Edits to a minibinder for a Brevibacillus ANTAR domain-containing protein

The target was an ANTAR domain-containing protein from Brevibacillus.

Target sequence: MRSDRIQIIIQQTKEKVSAKALEDHEAVVGIMAMAKNFMLNEESVRHIIHEVLDGDKERMAKALTVASHLIDESLIQKIISDVK

Starting binder sequence: MEKIKVTEEILKQARKFFKEFLKDILKARSERYPKYAKLLNEEKIEKIVDEFMKDFKKLVGGKELTKEELLKKFFDLQGKRLDSIIEKVESAQ

Here is the predicted structure of the unmutated complex.
């Protein structure tokens, strides 16, 4: 059940990023909004971001840094520190 | 898997989730692309959300669906509405 929800979010968000309908940081913003809506835990959010951005640490760090200026979520800062 | 009835409570939750997602995405996009800022108007947001809910009710209203089916339909429509918004803004010049 939770796994199904997480995989759907990954697939849908990654499709938008791959099609360039969302920029990387916009995907992070969208993931955070969906995480709040569906009350996803920290581990799930990290997993979704990692899968959407292909585990590319440089992409992740860049997207998270930009997103941190757009939304006030302490989780973003925590994830940034772990990526580096 | 167990089917659930699509209730008014489920529809109310879907409206809230889409509205929150839409506002966050448009705000983020408007920072780089100012032409999207015009959509942050409350009346325009409500119109877009109403259109989403009209389509979502057609897909799921009065039906019994598994939770997985319901979530997939919600996310598929959310993505389609985002595509539609982008196309409309980009084609308007």
């Amino acid at each position: 059940m939770r796994s199904d929800r997480i995989q759907i979010i990954i697939q849908q968000t990654k499709e938008k990023v791959s099609a360039k309908a969302l920029e990387d940081h916009e995907a992070v913003v969208g993931i955070m909004a969906m995480a709040k809506n569906f009350m996803l835990n920290e581990e799930s959010v990290r997993h979704i971001i990692h899968e959407v951005l292909d585990g590319d640490k440089e992409r992740m760090a860049k997207a998270l840094t930009v997103a941190s200026h757009l939304i006030d979520e302490s989780l973003i800062q925590k994830i940034i520190s772990d990526v580096k | 898997m167990e089917k659930i009835k699509v209730t008014e409570e489920i529809l109310k939750q879907a409206r809230k989730f889409f509205k929150e997602f839409l506002k966050d995405i448009l705000k983020a996009r408007s920072e780089r692309y100012p032409k999207y800022a015009k959509l942050l108007n409350e009346e325009k947001i409500e119109k877009i959300v109403d259109e989403f809910m009209k389509d979502f009710k057609k897909l799921v209203g009065g039906k019994e669906l598994t939770k997985e089916e319901l979530l997939k339909k919600f996310f598929d429509l959310q993505g389609k509405r985002l595509d539609s918004i982008i196309e409309k803004v980009e084609s308007a010049q």

Binding was never measured; every structure and outcome here is a computed prediction.

Trial 1 made the edit F17M in the binder's first helix, where F17 lay against target N37 and F38 and formed a backbone hydrogen bond to N37. The predicted result was a large setback, and the starting design remained the reference, the best design so far. Methionine kept the same contacts, so they did not explain the loss. A flexible chain may have fitted this design less well than a rigid ring.

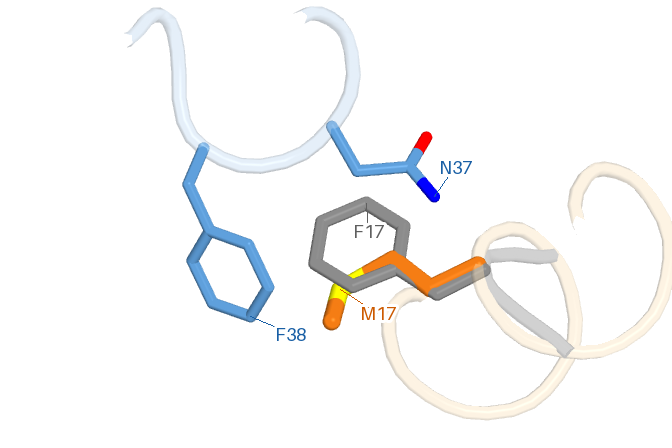
F17M beside target N37 and F38, with the old side chain gray, the new one orange and the target's residues blue. Each close-up shows one of several predicted models, with close polar atoms joined by dashes; the discussion ignores those that don't recur across predictions.

Trial 2 tested F21W, one turn along, where the phenylalanine rested on target G30 and M34. In the model this looked like an upgrade, and the variant became the reference. Tryptophan covered target G30 and A33. Glycine and alanine leave a shallow hollow on a helix surface, which the broader ring probably filled more completely.

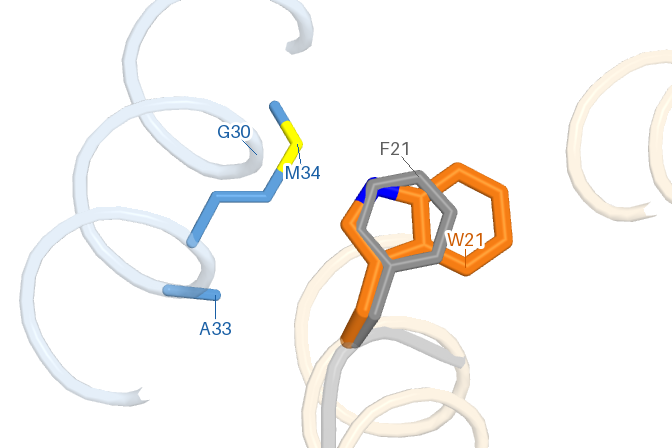
F21W with target G30, A33 and M34.

Trial 3 introduced K67E in the fourth helix, where the lysine had no steady contact with the target. The predicted verdict was neutral, and the edit was not kept. Glutamate formed a salt bridge with target R5, while binder E68 lost its packing against target D4. An exposed ion pair may gain little over the same charges surrounded by water.

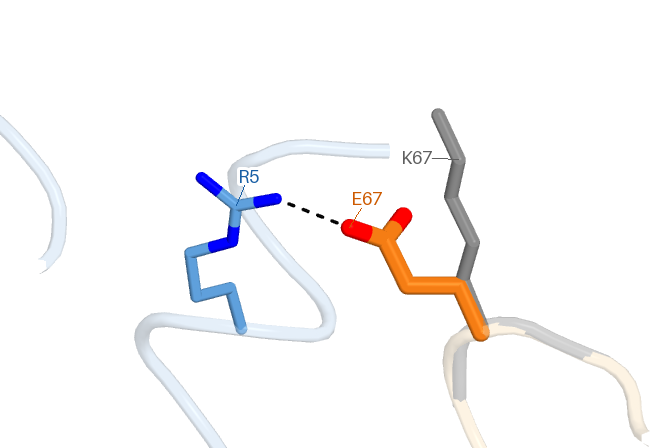
K67E with target R5.

Trial 4 made K72W, replacing a fourth-helix lysine that leaned on target I8. The edit greatly weakened predicted binding and was dropped. Tryptophan touched target I8, Q11 and Q12, so wider contact did not mean a better fit. The ring may have crowded the two polar glutamines without satisfying their hydrogen bonds.

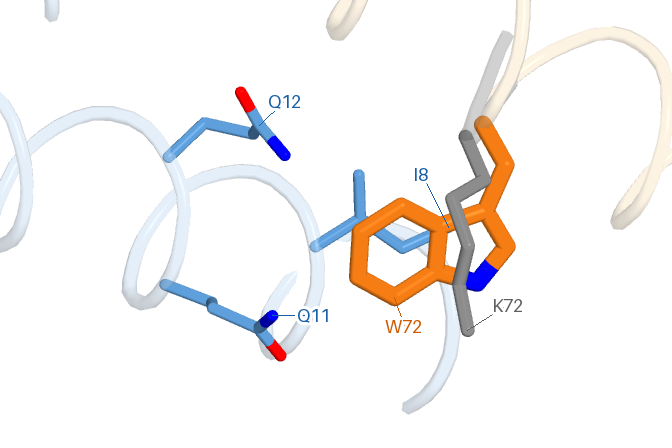
K72W with target I8, Q11 and Q12.

Trial 5 combined E20K+E31Q+Q78E. In the first helix, E20 grazed target N37 and E31 rested on target L70; in the fourth, Q78 grazed target M34. Compared with the reference, the variant gave equivalent predicted binding and was set aside. Binder K20 reached target A33 and K36, Q31 stayed on target L70, and E78 paired with target K16. That lysine, however, lost its salt bridge to binder D83 and its hydrogen bond to the backbone of binder G79. The new pairing seemed to replace existing ones rather than add to them.

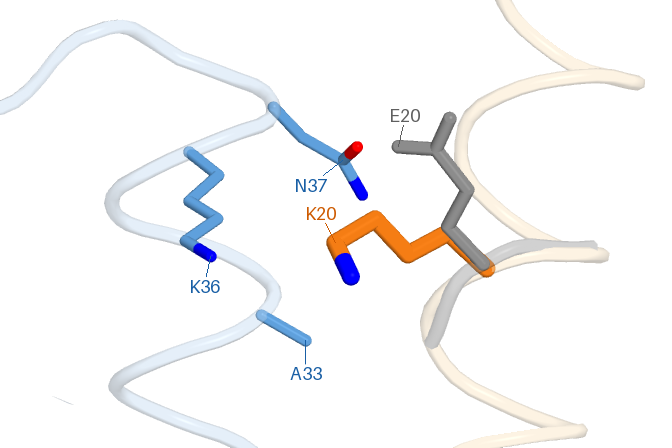
E20K with target A33, K36 and N37.

Trial 6 tested D83W, at the fourth-helix aspartate that paired with target K16. The prediction was a severe setback, and the reference stood. The variant could not be placed on the target with confidence, so its contacts were unknown. Losing the charge probably hurt, and the added bulk may have compounded the loss.

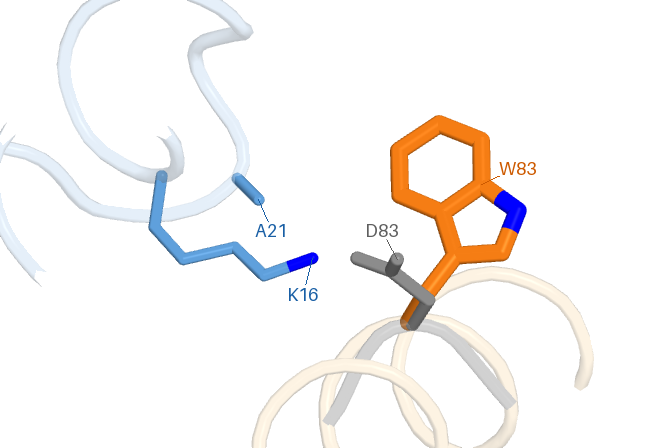
D83W laid onto the reference pose, with target K16 and A21.

Trial 7 combined D24F+A28M+E68A. First-helix D24 and A28 lay on target A33 and V29, respectively, while fourth-helix E68 touched the like-charged target D4. Computationally this looked like a major downgrade, and it was discarded. No reliable arrangement of the complex emerged. Two larger side chains on a close-fitting helix face could have forced the partners apart, although no single edit could be blamed.

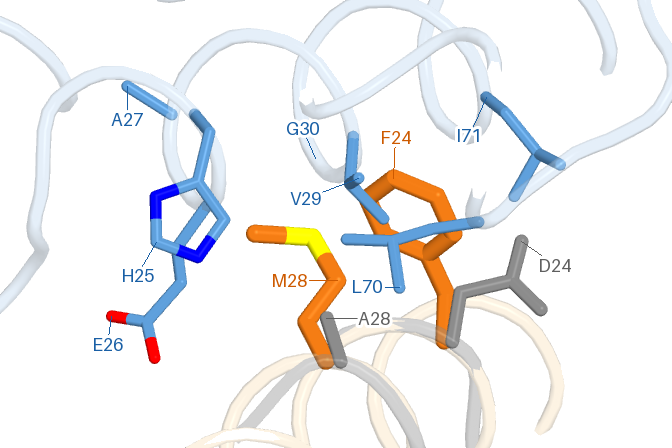
D24F+A28M laid onto the reference pose, with target H25, E26, A27, V29, G30, L70 and I71.

Trial 8 made A28V+R29N+R32L in the first helix. A28 touched target V29, R29 formed a salt bridge with target E26 and a hydrogen bond to the backbone of target A21, and R32 paired with target E23. The modelled verdict was strongly destabilizing for binding, and none of the edits was kept. The binder's position was again uncertain. Removing both arginines from this acidic patch was a plausible cause, but so was the branched valine.

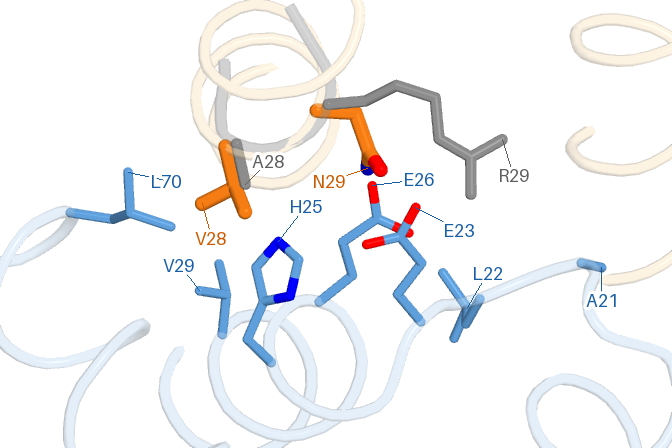
R29N+A28V laid onto the reference pose, with target A21, L22, E23, H25, E26, V29 and L70.

Trial 9 tested A28T alone, at the alanine facing target V29. This sharply weakened predicted binding, leaving the reference unchanged. Threonine touched target E26 as well as V29. The site probably had room for little more than a methyl group, and branched residues also suit helices less well than alanine. A tight space would fit the results of both combinations that enlarged this residue.

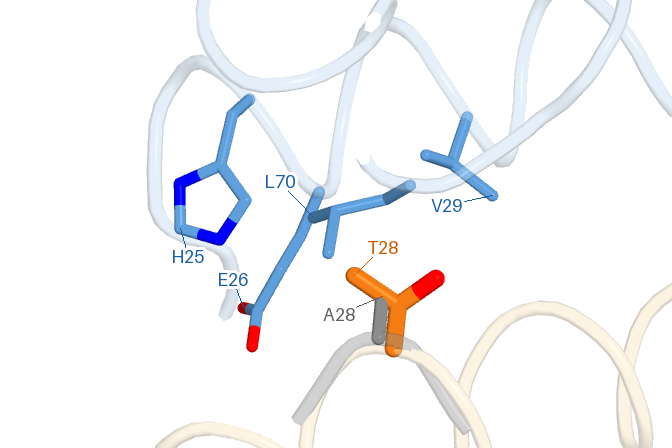
A28T with target H25, E26, V29 and L70.

Trial 10 made F17D, replacing the ring that lay on target N37 and F38. Against the reference, predicted binding was far looser, and the edit was rejected. Aspartate retained the backbone hydrogen bond and the packing with target N37 but lost F38. A short, charged side chain was probably a poor neighbour for that aromatic surface.

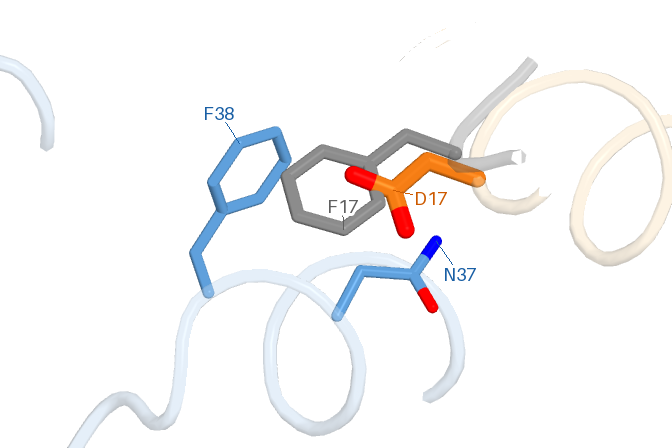
F17D with target N37 and F38.

Trial 11 tried F17Q at the same site beside target N37 and F38. The computed outcome was a large setback, so phenylalanine stayed. Glutamine preserved both contacts and the backbone hydrogen bond. As with methionine, the contacts offered no explanation, though this reference appeared to depend on the ring.

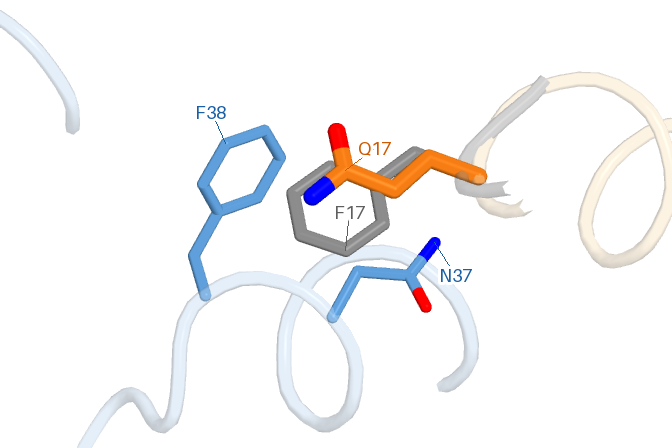
F17Q with target N37 and F38.

Trial 12 tested D83M, again replacing the partner of target K16. In the model it looked like a downgrade, and it was not adopted. Methionine touched target A21 in place of the salt bridge. Elsewhere some packing was gained on target I8 and M34, but the first helix lost contact with target G30 through binder W21, contact with target A33 through binder D24, and its hydrogen bond to target N37. Together with D83W, this suggested that the aspartate helped hold the binder in position.

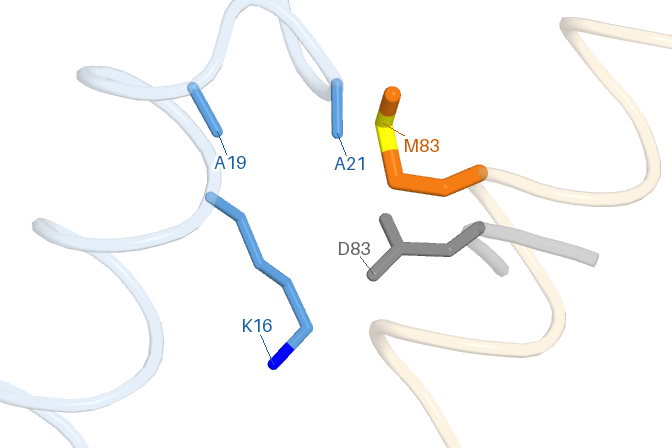
D83M with target K16, A19 and A21.

Trial 13 made E20Q, where the first-helix glutamate only brushed target N37. The predicted verdict was neutral, and the reference was retained. Glutamine made the same marginal contact, suggesting that the charge mattered little at this edge of the interface.

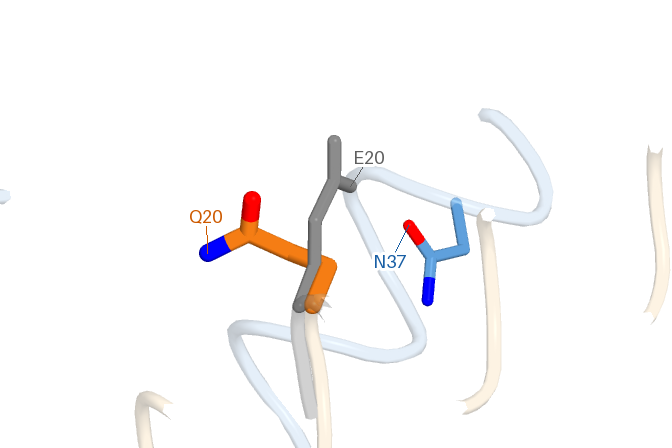
E20Q with target N37.

Trial 14 combined F17Y+E31F+Y33S. F17 lay on target N37 and F38, E31 touched target L70, and Y33, in the loop after the first helix, packed against and hydrogen-bonded to target E23. The set greatly weakened predicted binding and was dropped. Binder Y17 added a hydrogen bond to the backbone of target N37, and F31 reached target V66 as well as L70, but S33 made no steady contact. Losing the tyrosine's hold on target E23 may have outweighed the additions, though the edits were not tested separately.

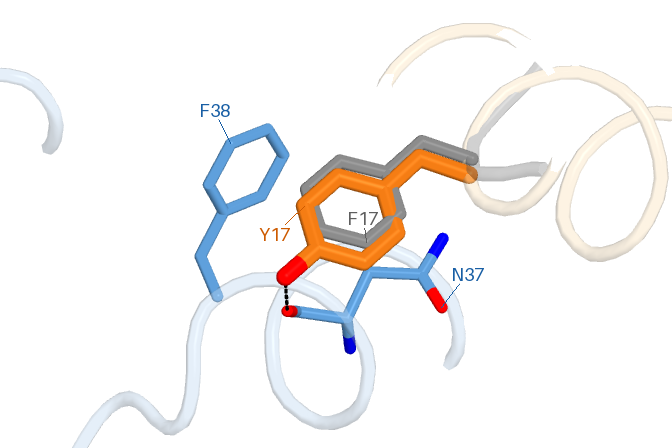
F17Y with target N37 and F38.

Trial 15 combined A37K+E68L+L71D. Second-helix A37 had no steady target contact. In the fourth helix, E68 sat against target D4, and L71 against target R5 and F38. Compared with the reference, the variant gave tighter predicted binding and became the new reference. Binder K37 stayed clear of the target, L68 packed on target D4 without the charge repulsion, and D71 formed a salt bridge with target R5. Binder F74 now touched target F38, while binder K67 came near the like-charged target R5. Better charge matching was a likely reason, but the gain belonged to the three edits together.

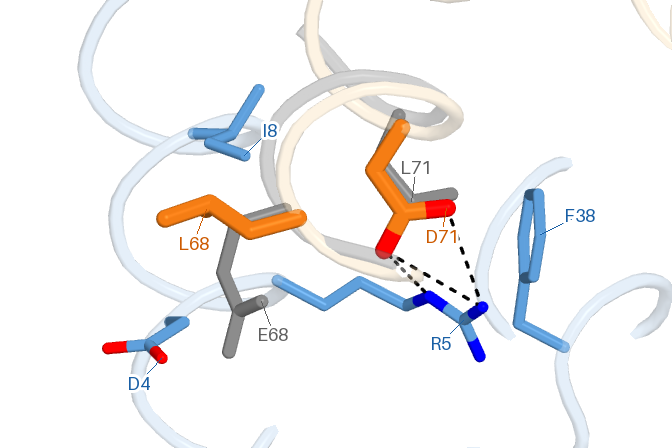
L71D+E68L with target D4, R5, I8 and F38.

Trial 16 repeated F17Q on the new reference, where the ring still lay on target N37 and F38. This time the prediction was a neutral change, and phenylalanine was retained. Glutamine made the same contacts as in trial 11, when it had cost so much. Perhaps the altered fourth helix, with binder F74 now on target F38, made the ring less necessary. The effect of an edit evidently depended on the design that received it.

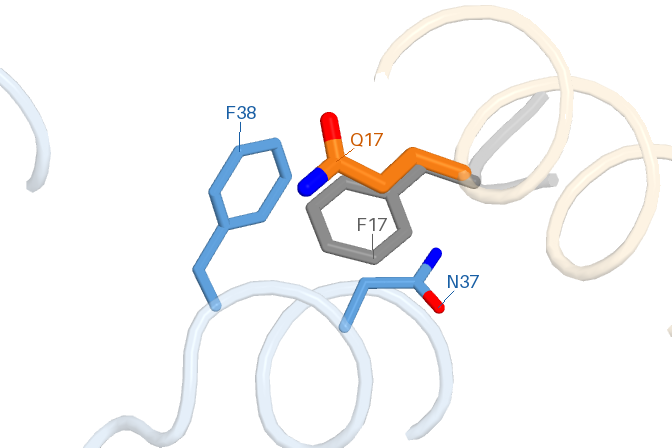
F17Q in the trial 15 design, with target N37 and F38.

Trial 17 combined I25Y+R29A+D71P. First-helix I25 packed on target L22 and G30, R29 held target E26 and the backbone of target A21, and fourth-helix D71 paired with target R5. The computation showed a major downgrade, and the set was discarded. It yielded no dependable binding geometry. Tyrosine could have crowded the interface, alanine could not make the arginine's polar bonds, and proline tends to break helices; any of these might have contributed.

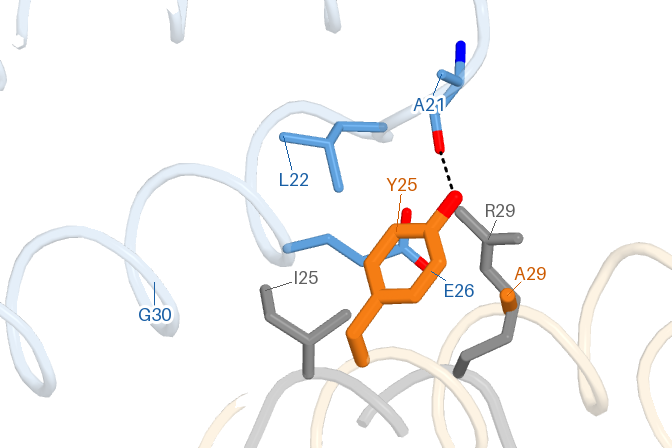
I25Y+R29A laid onto the reference pose, with target A21, L22, E26 and G30.

Trial 18 tested D71V alone, at the aspartate paired with target R5. The predicted verdict was destabilizing for binding, so aspartate stayed. Valine still touched the arginine but could not form a salt bridge, and binder W21, D24 and I25 lost their respective contacts with target M34, A33 and G30. The ion pair probably helped seat the whole binder, although valine's poor fit to helices may also have mattered.

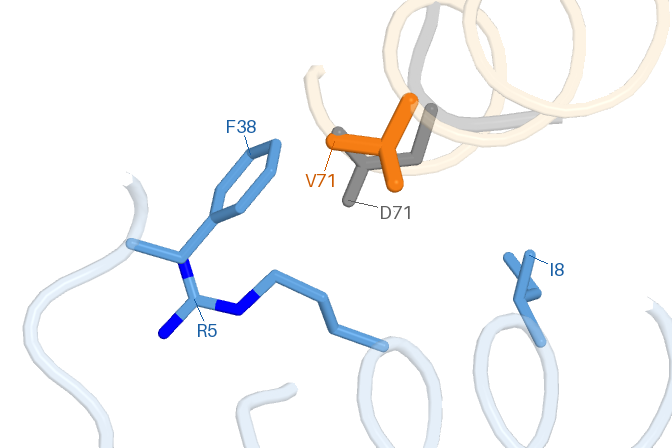
D71V with target R5, I8 and F38.

Trial 19 made D76E, where the fourth-helix aspartate grazed target Q12. The edit left predicted binding essentially as it was and was not carried forward. The longer glutamate also only skimmed that glutamine, so the extra reach apparently added nothing.

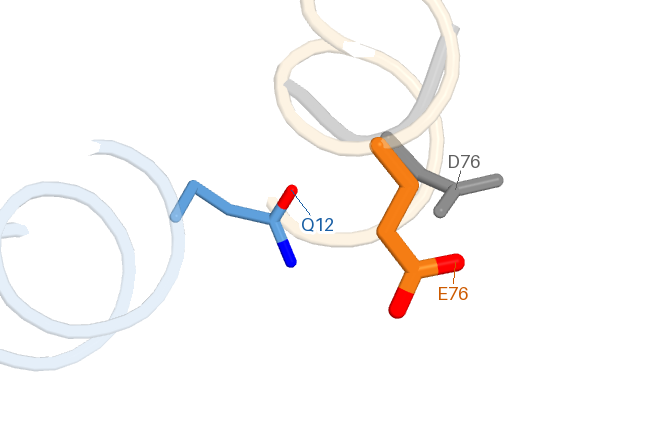
D76E with target Q12.

The best design was that of trial 15, carrying F21W+A37K+E68L+L71D, and it was predicted to bind far better than the start, with a confidently modelled interface.

Final binder sequence: MEKIKVTEEILKQARKFFKEWLKDILKARSERYPKYKKLLNEEKIEKIVDEFMKDFKKLVGGKELTKLELDKKFFDLQGKRLDSIIEKVESAQ

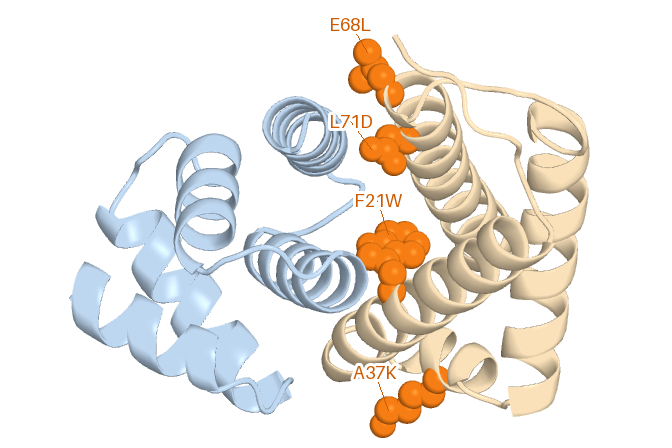
The final complex, with the target pale blue, the binder pale orange and the side chains that differ from the start as orange spheres.

The predictions favored a binder whose first and fourth helices presented a nonpolar centre bordered by matched charges. At the centre, they favored a broad ring at binder position 21 over target G30, A33 and M34, and a small alanine at 28 against target V29. Phenylalanine was the safest choice at 17, beside target N37 and F38, although glutamine matched it in the final design. Binder I25 on target L22 and G30, and binder F75 on target I8, I9, M34 and F38, completed this packing, but neither was tested alone.

Around that centre, the predictions favored aspartates at binder positions 71 and 83, facing target R5 and K16. They also supported, only through combined edits, an uncharged residue at 68 beside target D4 and the retention of binder R29, R32 and Y33 against target E23 and E26. They gave no reward for the changes tried at binder positions 20, 67 and 76. They argued against enlarging position 28, placing tryptophan at 72, or trading the salt bridges at 71 and 83 for nonpolar contact.